Engineer: A histidine on a beta strand, near a stretch of methionine, proline and leucine, marks our site on CsgH, a chaperone of curli-like amyloid fiber formation from Noviherbaspirillum. The binder is a nanobody, numbered sequentially along its chain.

The target is: MTMTPDADLQVWLDTHANQGQMRIIPYVKSMKDVLLEFRMQVVQQGRGGSSRVSQQGQVHVPAAQAMPLAQVKVGMTDRESCSVELSLRKDGVDAGVYRFDCQEPGRTH

The starting binder is: QVQLQESGGGLVQPGGSLRLSCAASGRISSSSNASWFRQAPGKEREFVAVALPGGDQTFYADSVQGRFTVSRDDAKNTVYLQMNSLKPEDTAVYYCAIPIRRRYPAAKIYWGQGTQVTVSA

Structure prediction before any mutation:
């Protein structure tokens, strides 16, 4: 998922696996100082059903600095899929919905 | 004009500790993050640590995790960075970035002048 060409925001997801747990960290980088409001949902599907973890908040992002918004830890055992939806508002205005695959650790854009 | 003043930097040997302070002339917003960044010579400024909104969650760059601790005292308009087990790679000018409470809408982020930390024998 990418933002529109006109957006001042770069958004990506870093994930790190350790001993069956995954740390999920959305990052943003903005051309200008902004107040971001975010809502993050992690959805996992597996043999035993599904799970959903949500987190939301407000973060001031300094211009030109990569900034983590949140950190969510989830279990990786026996899952068949993992996705993250990140909804952003920039200075009170909708700034997009970003969707990521988190099944494998790494960085996704 | 609101100003930030970092202090507590200096020259220290590897394995040493320093405690940085960042004092703000205006009131610090408790609903926003308070953060530290650093810039080494020839490198871009990079994230070091943040105390997230709500005050009880902190997050660190992987390179400093377990060695640095960020804290804040909003009543004193001050943010701190305790740096332990310092390494030569930590050599940089350290900056705080603190949202200052203002009337809506100010997503205004103020930077200090920075404080130099040098880790060498």
């Amino acid at each position: 998922m990418t933002m529109t060409p006109d957006a001042d925001l770069q958004v990506w997801l870093d994930t790190h696996a350790n001993q069956g747990q995954m740390r999920i960290i959305p990052y943003v980088k903005s051309m200008k100082d902004v107040l971001l409001e975010f809502r993050m949902q992690v959805v996992q599907q597996g043999r035993g059903g599904s799970s959903r973890v949500s987190q939301q908040g407000q973060v001031h992002v300094p211009a030109a600095q990569a900034m983590p918004l949140a950190q969510v830890k989830v279990g990786m055992t026996d899952r068949e899929s993992c996705s993250v939806e990140l909804s952003l508002r920039k200075d009170g205005v909708d700034a997009g919905v970003y969707r990521f695959d988190c099944q494998e650790p790494g960085r996704t854009h | 004009q609101v100003q930030l003043q970092e202090s507590g930097g200096g020259l220290v040997q590897p394995g040493g500790s320093l405690r940085l302070s960042c004092a703000a002339s205006g009131r610090i917003s408790s609903s926003s993050n308070a953060s530290w960044f650093r810039q080494a010579p020839g490198k871009e400024r990079e994230f070091v640590a943040v105390a997230l909104p709500g005050g009880d969650q902190t997050f660190y760059a992987d390179s400093v995790q377990g060695r640095f601790t960020v804290s804040r005292d909003d009543a004193k308009n001050t943010v701190y960075l305790q740096m332990n087990s310092l390494k030569p790679e930590d050599t940089a000018v350290y900056y705080c970035a603190i949202p200052i409470r203002r009337r809506y809408p100010a997503a205004k982020i103020y930077w200090g002048q920075g404080t130099q930390v040098t880790v060498s024998a």

Analyst: That histidine is target H60, which binder S32, N33, P99 and I109 contact at the start. All structures and binding changes here are computed, not measured. Each step is compared with the parent sequence, the best design so far.

Engineer: Is L52F in the binder tolerated without loss of affinity?

Analyst: Yes, and predicted affinity even improves. In CDR2, leucine has no stable target contact, whereas phenylalanine rests against target V59. The larger ring probably reaches a hydrophobic surface that leucine misses. L52F joins the parent sequence.

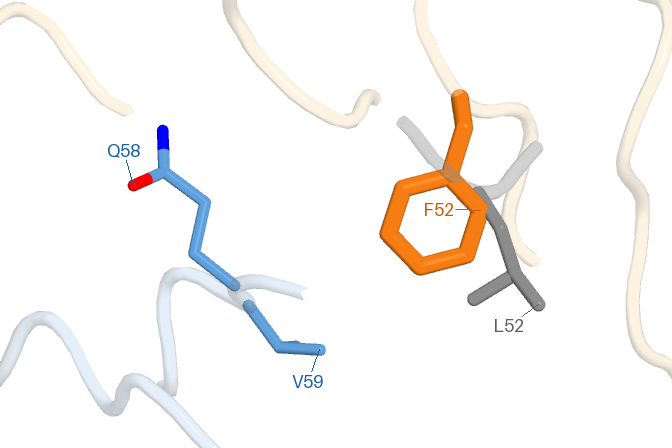
L52F is shown with the old side chain gray, the new one orange, and target Q58 and V59 blue. In every panel, a dashed line is a polar contact in that particular model; the description keeps to bonds found in a majority of the models.

Engineer: What happens to affinity when S31N is introduced?

Analyst: Predicted affinity holds steady. This CDR1 position, previously free, gains a backbone hydrogen bond with target Q58. But the pose shifts, and binder N33 trades its bond to the target H60 backbone for others. Gains and losses may cancel, and S31 stays.

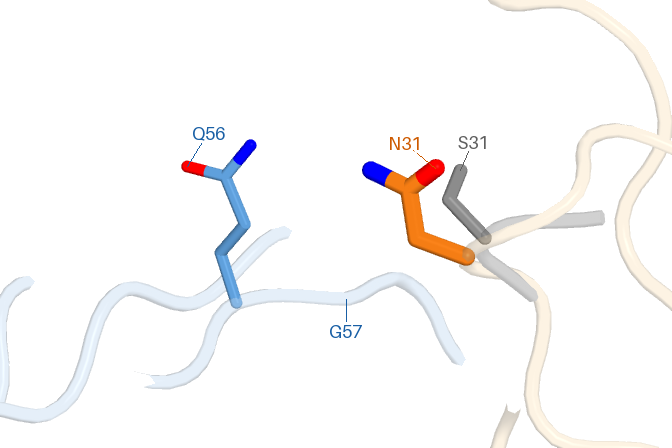
S31N is shown near target Q56 and G57, with the old binder laid onto the new pose.

Engineer: True or false: with P99V, the binder no longer binds as well as the parent sequence.

Analyst: False; it is predicted to bind just as well. Proline and valine at this CDR3 position both lie against target H60, so one small nonpolar side chain seems to substitute for the other. The change is not kept.

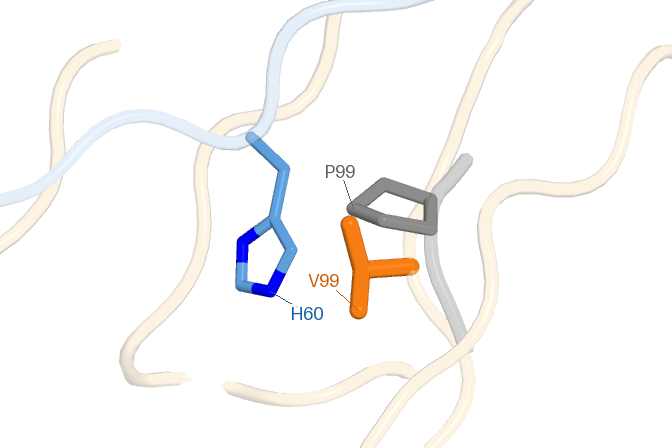
P99V is shown beside target H60.

Engineer: Would you tag A107V as better, worse or a tie?

Analyst: A predicted tie. Alanine in CDR3 only grazes target D33 and H60, while valine presses against both and V34. The added contact brings no evident benefit, so A107 stays.

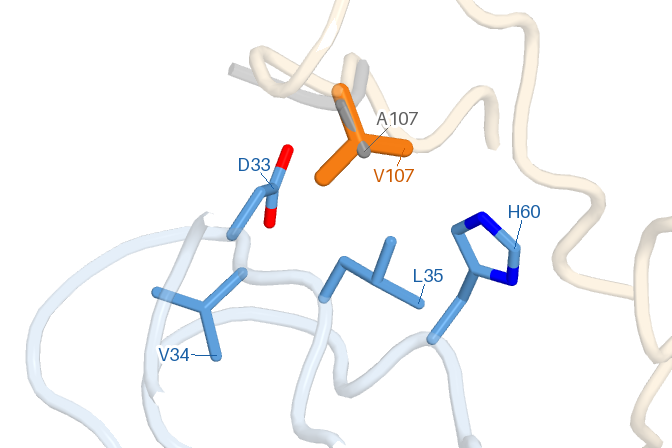
A107V is shown with target D33, V34, L35 and H60.

Engineer: Does the binder bind better with S35E and F59L together?

Analyst: No, it is predicted to bind far worse. In CDR1, serine only brushes target M67, while glutamate contacts M67 and H60 and bonds to the H60 backbone. In CDR2, phenylalanine covers target P68 through Q71, while leucine meets I25 and P68. The pose shifts, and binder N33 loses its H60 bond. Burying a charge beside methionine may be costly, but neither change is isolated. Both are dropped.

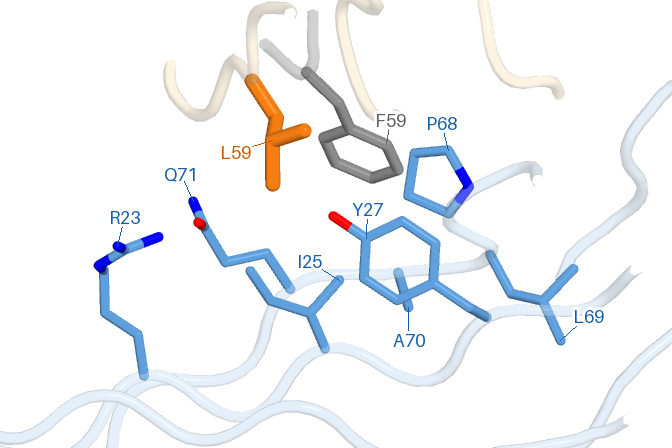
F59L is shown with target residues including I25, P68, L69, A70 and Q71.

Engineer: Is A106S tolerated without loss of affinity?

Analyst: Yes, with predicted affinity unchanged. This CDR3 alanine scarcely reaches target D91, and serine finds no lasting target partner for its hydroxyl. A106 stays.

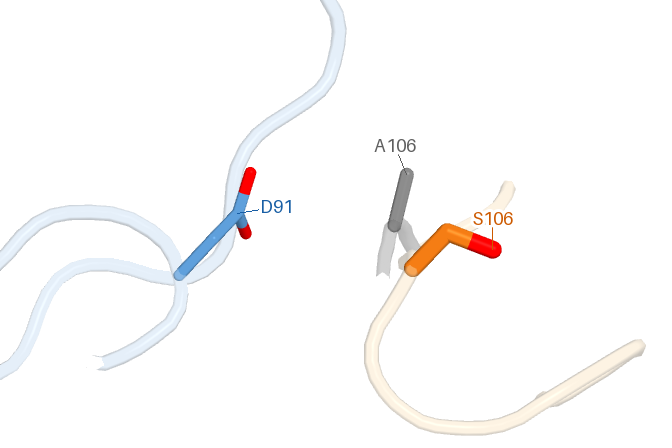
A106S is shown near target D91.

Engineer: What happens to affinity with P99H?

Analyst: Predicted affinity rises. Histidine lies against target H60 as proline does, while binder S32 gains a hydrogen bond to H60 and binder A107 meets target V34. The flat, polar ring may suit the target histidine and help seat the neighboring loops. P99H is carried forward.

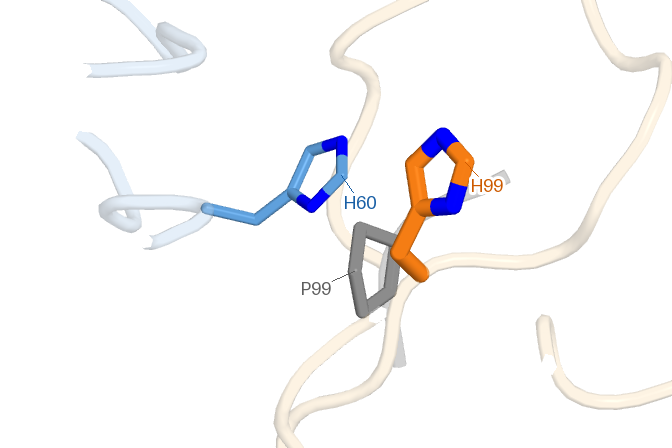
P99H is shown beside target H60.

Engineer: True or false: adding S31N to this new parent sequence weakens binding.

Analyst: True, predicted binding is much weaker. Serine skims target Q58, asparagine skims H60 instead, and neighboring binder S32 loses its hydrogen bond and packing with H60. That disturbance may be the cost. A change that is neutral in one background can hurt in another, and S31 stays.

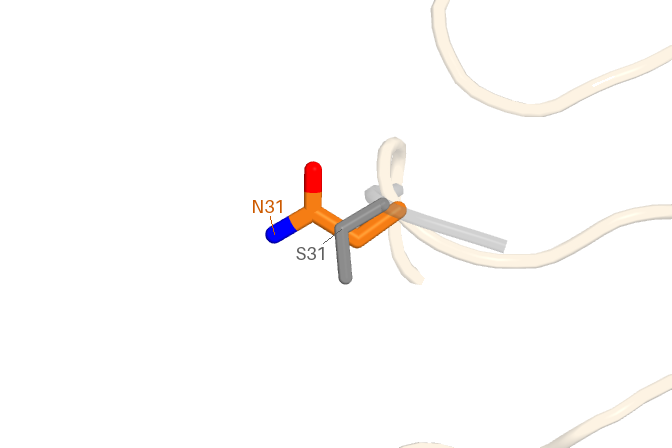
S31N is shown with no target residue close enough to draw.

Engineer: How would you tag S31N with Y104G: better, worse or tie?

Analyst: Worse, by a large predicted margin. N31 again just brushes target H60, binder S32 lets go of it, and binder N33 loses target V59. Neither tyrosine nor glycine at CDR3 position 104 holds the target. S31N alone is already very costly, so glycine's effect is unclear. Neither is kept.

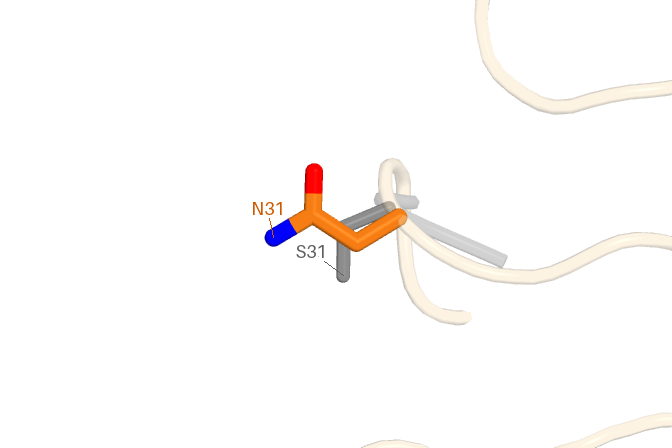
S31N is shown in the paired variant, with no target residue near enough to draw.

Engineer: Does it bind better with H99L and I109F?

Analyst: No, modelled binding is far worse. Leucine still touches target H60. Phenylalanine, also in CDR3, adds target V61 to isoleucine's contacts but loses the backbone hydrogen bond to target D33. Binder S32 and N33 lose contacts too. The bulkier ring may displace the loop, though the blame cannot be divided. Both are dropped.

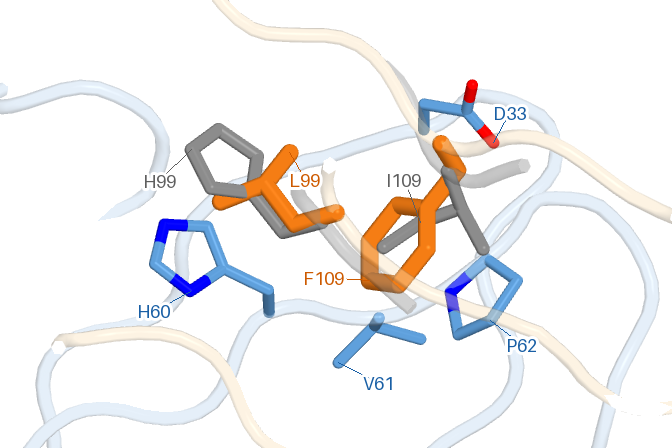
H99L and I109F are shown with target D33, H60, V61 and P62.

Engineer: Is A106R tolerated without loss of affinity?

Analyst: No, predicted affinity drops. Alanine lightly touches target H60, arginine makes no stable contact, and binder N33 loses target V59. A long, charged side chain without a partner may unsettle the loops. A106 stays.

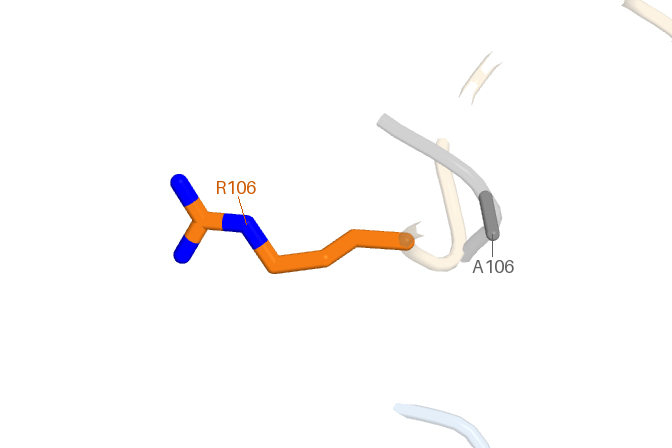
A106R is shown with no target residue close enough to draw.

Engineer: What happens to affinity when Q57G and F59V are introduced?

Analyst: Computed affinity rises. In CDR2, glycine gives up glutamine's faint contact with target Q55, and valine exchanges phenylalanine's contacts with target A70 and Q71 for I25 and P68. A compact aliphatic group plausibly suits that nonpolar pair. However, leucine reaches the same pair in the much weaker S35E variant, and glycine may relax the loop, so neither change earns sole credit. Both join the parent sequence.

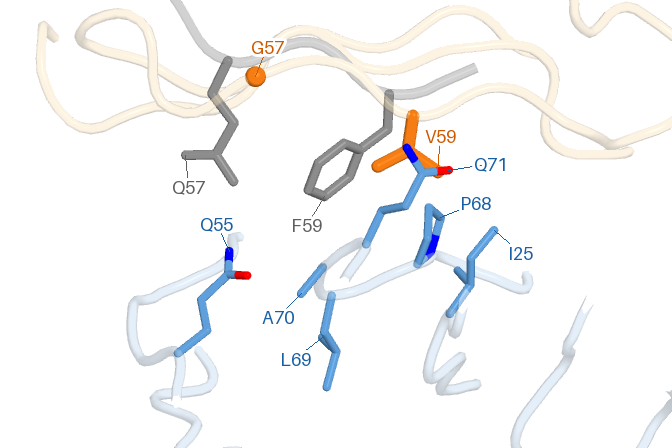
Q57G and F59V are shown with target I25, Q55 and P68 through Q71.

Engineer: True or false: with the reversion H99P, it no longer binds as well.

Analyst: True, it is predicted to bind less well. Proline touches target L35, Q58 and V59 as well as histidine's partner H60, but binder A107 loses target V34. Histidine's advantage may lie in how it seats CDR3, and it stays.

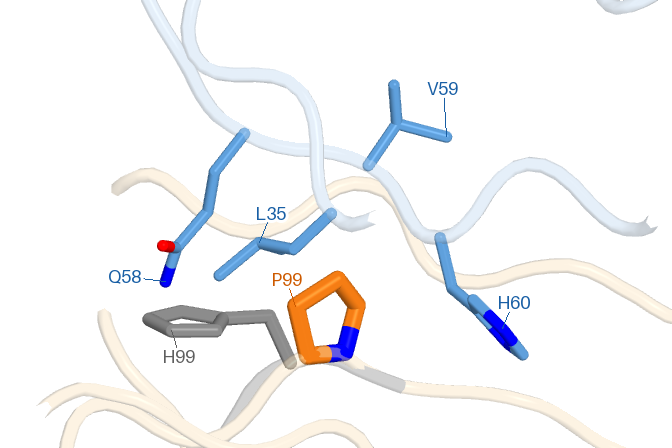
H99P is shown with target L35, Q58, V59 and H60, with the old binder laid onto the new pose.

Engineer: Is V50H better, worse or a tie?

Analyst: Worse, in the prediction. This CDR2 valine sits against target M67, whereas histidine meets P68. The pose moves, and binder N33 loses its hold on target V59 and H60. A larger, polar ring probably fits poorly against methionine, so V50 stays.

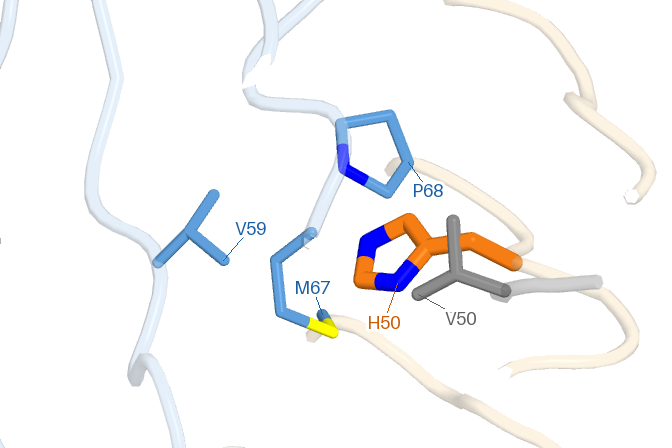
V50H is shown with target V59, M67 and P68.

Engineer: Does it bind better with N33T?

Analyst: No, it is expected to bind far worse. This CDR1 asparagine lies against target V59 and H60 and hydrogen-bonds to the H60 backbone. Threonine hardly reaches H60, probably because it is shorter and lacks the amide. New hydrogen bonds from binder H99 and R101 do not compensate, and binder I109 loses its bond to target D33. N33 stays.

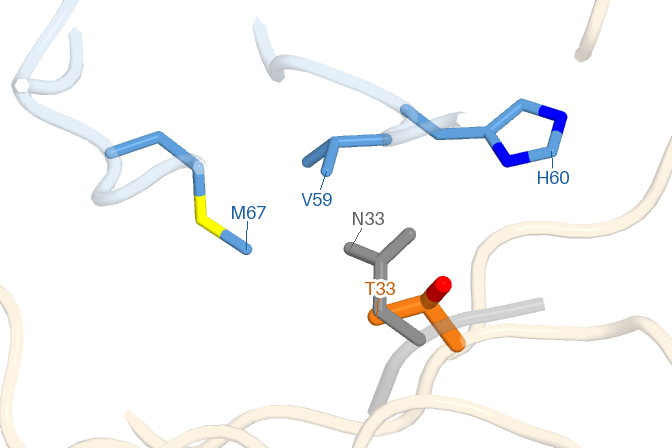
N33T is shown with target V59, H60 and M67.

Engineer: Is H99Q tolerated without loss of affinity?

Analyst: No, predicted affinity falls sharply. Glutamine keeps the contact with target H60 and even adds a hydrogen bond, but binder A107 loses target V34 and binder I109 loses its backbone bond to target D33. Polarity alone apparently cannot replace the ring, so H99 stays.

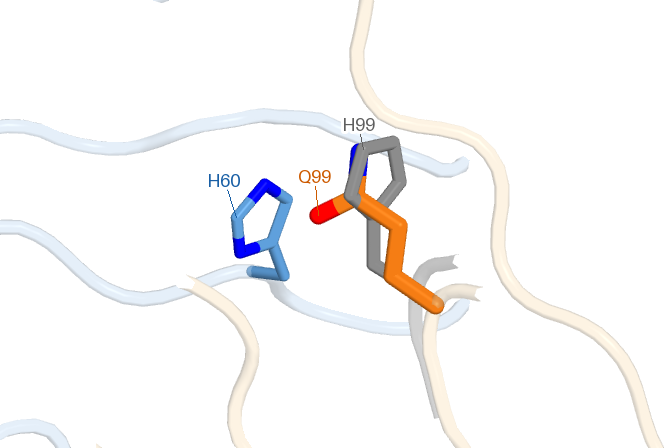
H99Q is shown beside target H60.

Engineer: Which design is best overall?

Analyst: The one carrying L52F, Q57G, F59V and P99H. It is predicted to bind far better than the start, with a confidently modelled interface.

Its sequence is: QVQLQESGGGLVQPGGSLRLSCAASGRISSSSNASWFRQAPGKEREFVAVAFPGGDGTVYADSVQGRFTVSRDDAKNTVYLQMNSLKPEDTAVYYCAIHIRRRYPAAKIYWGQGTQVTVSA

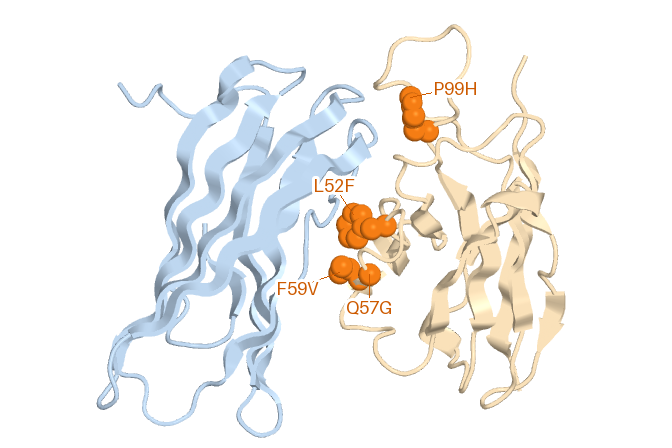
The final complex is shown with the target pale blue, the binder pale orange, and side chains that differ from the start as orange spheres.

Engineer: What does this target want from a binder?

Analyst: Around target H60, the predictions favor an asparagine at binder position 33 to bond with the backbone and a histidine at 99 to lie alongside. They also favor keeping binder I109, whose backbone bonds to target D33.

Nearby, they favor nonpolar side chains: binder F52 against target V59 and L69, binder V50 against target M67, and binder V59, accompanied by G57, against target I25 and P68. In the framework, binder F37, F47 and W111 cover target P62, Q65, M67 and P68, and binder D62 forms a salt bridge with target R23, though no step tests them.

In the binder, they disfavor threonine at 33, histidine at 50, arginine at 106, replacing H99 with proline or glutamine, and S31N once H99 is present. The pairs S35E with F59L and H99L with I109F also fare poorly. Extra contacts alone do not ensure better predicted binding, especially when existing hydrogen bonds around target H60 and D33 are lost.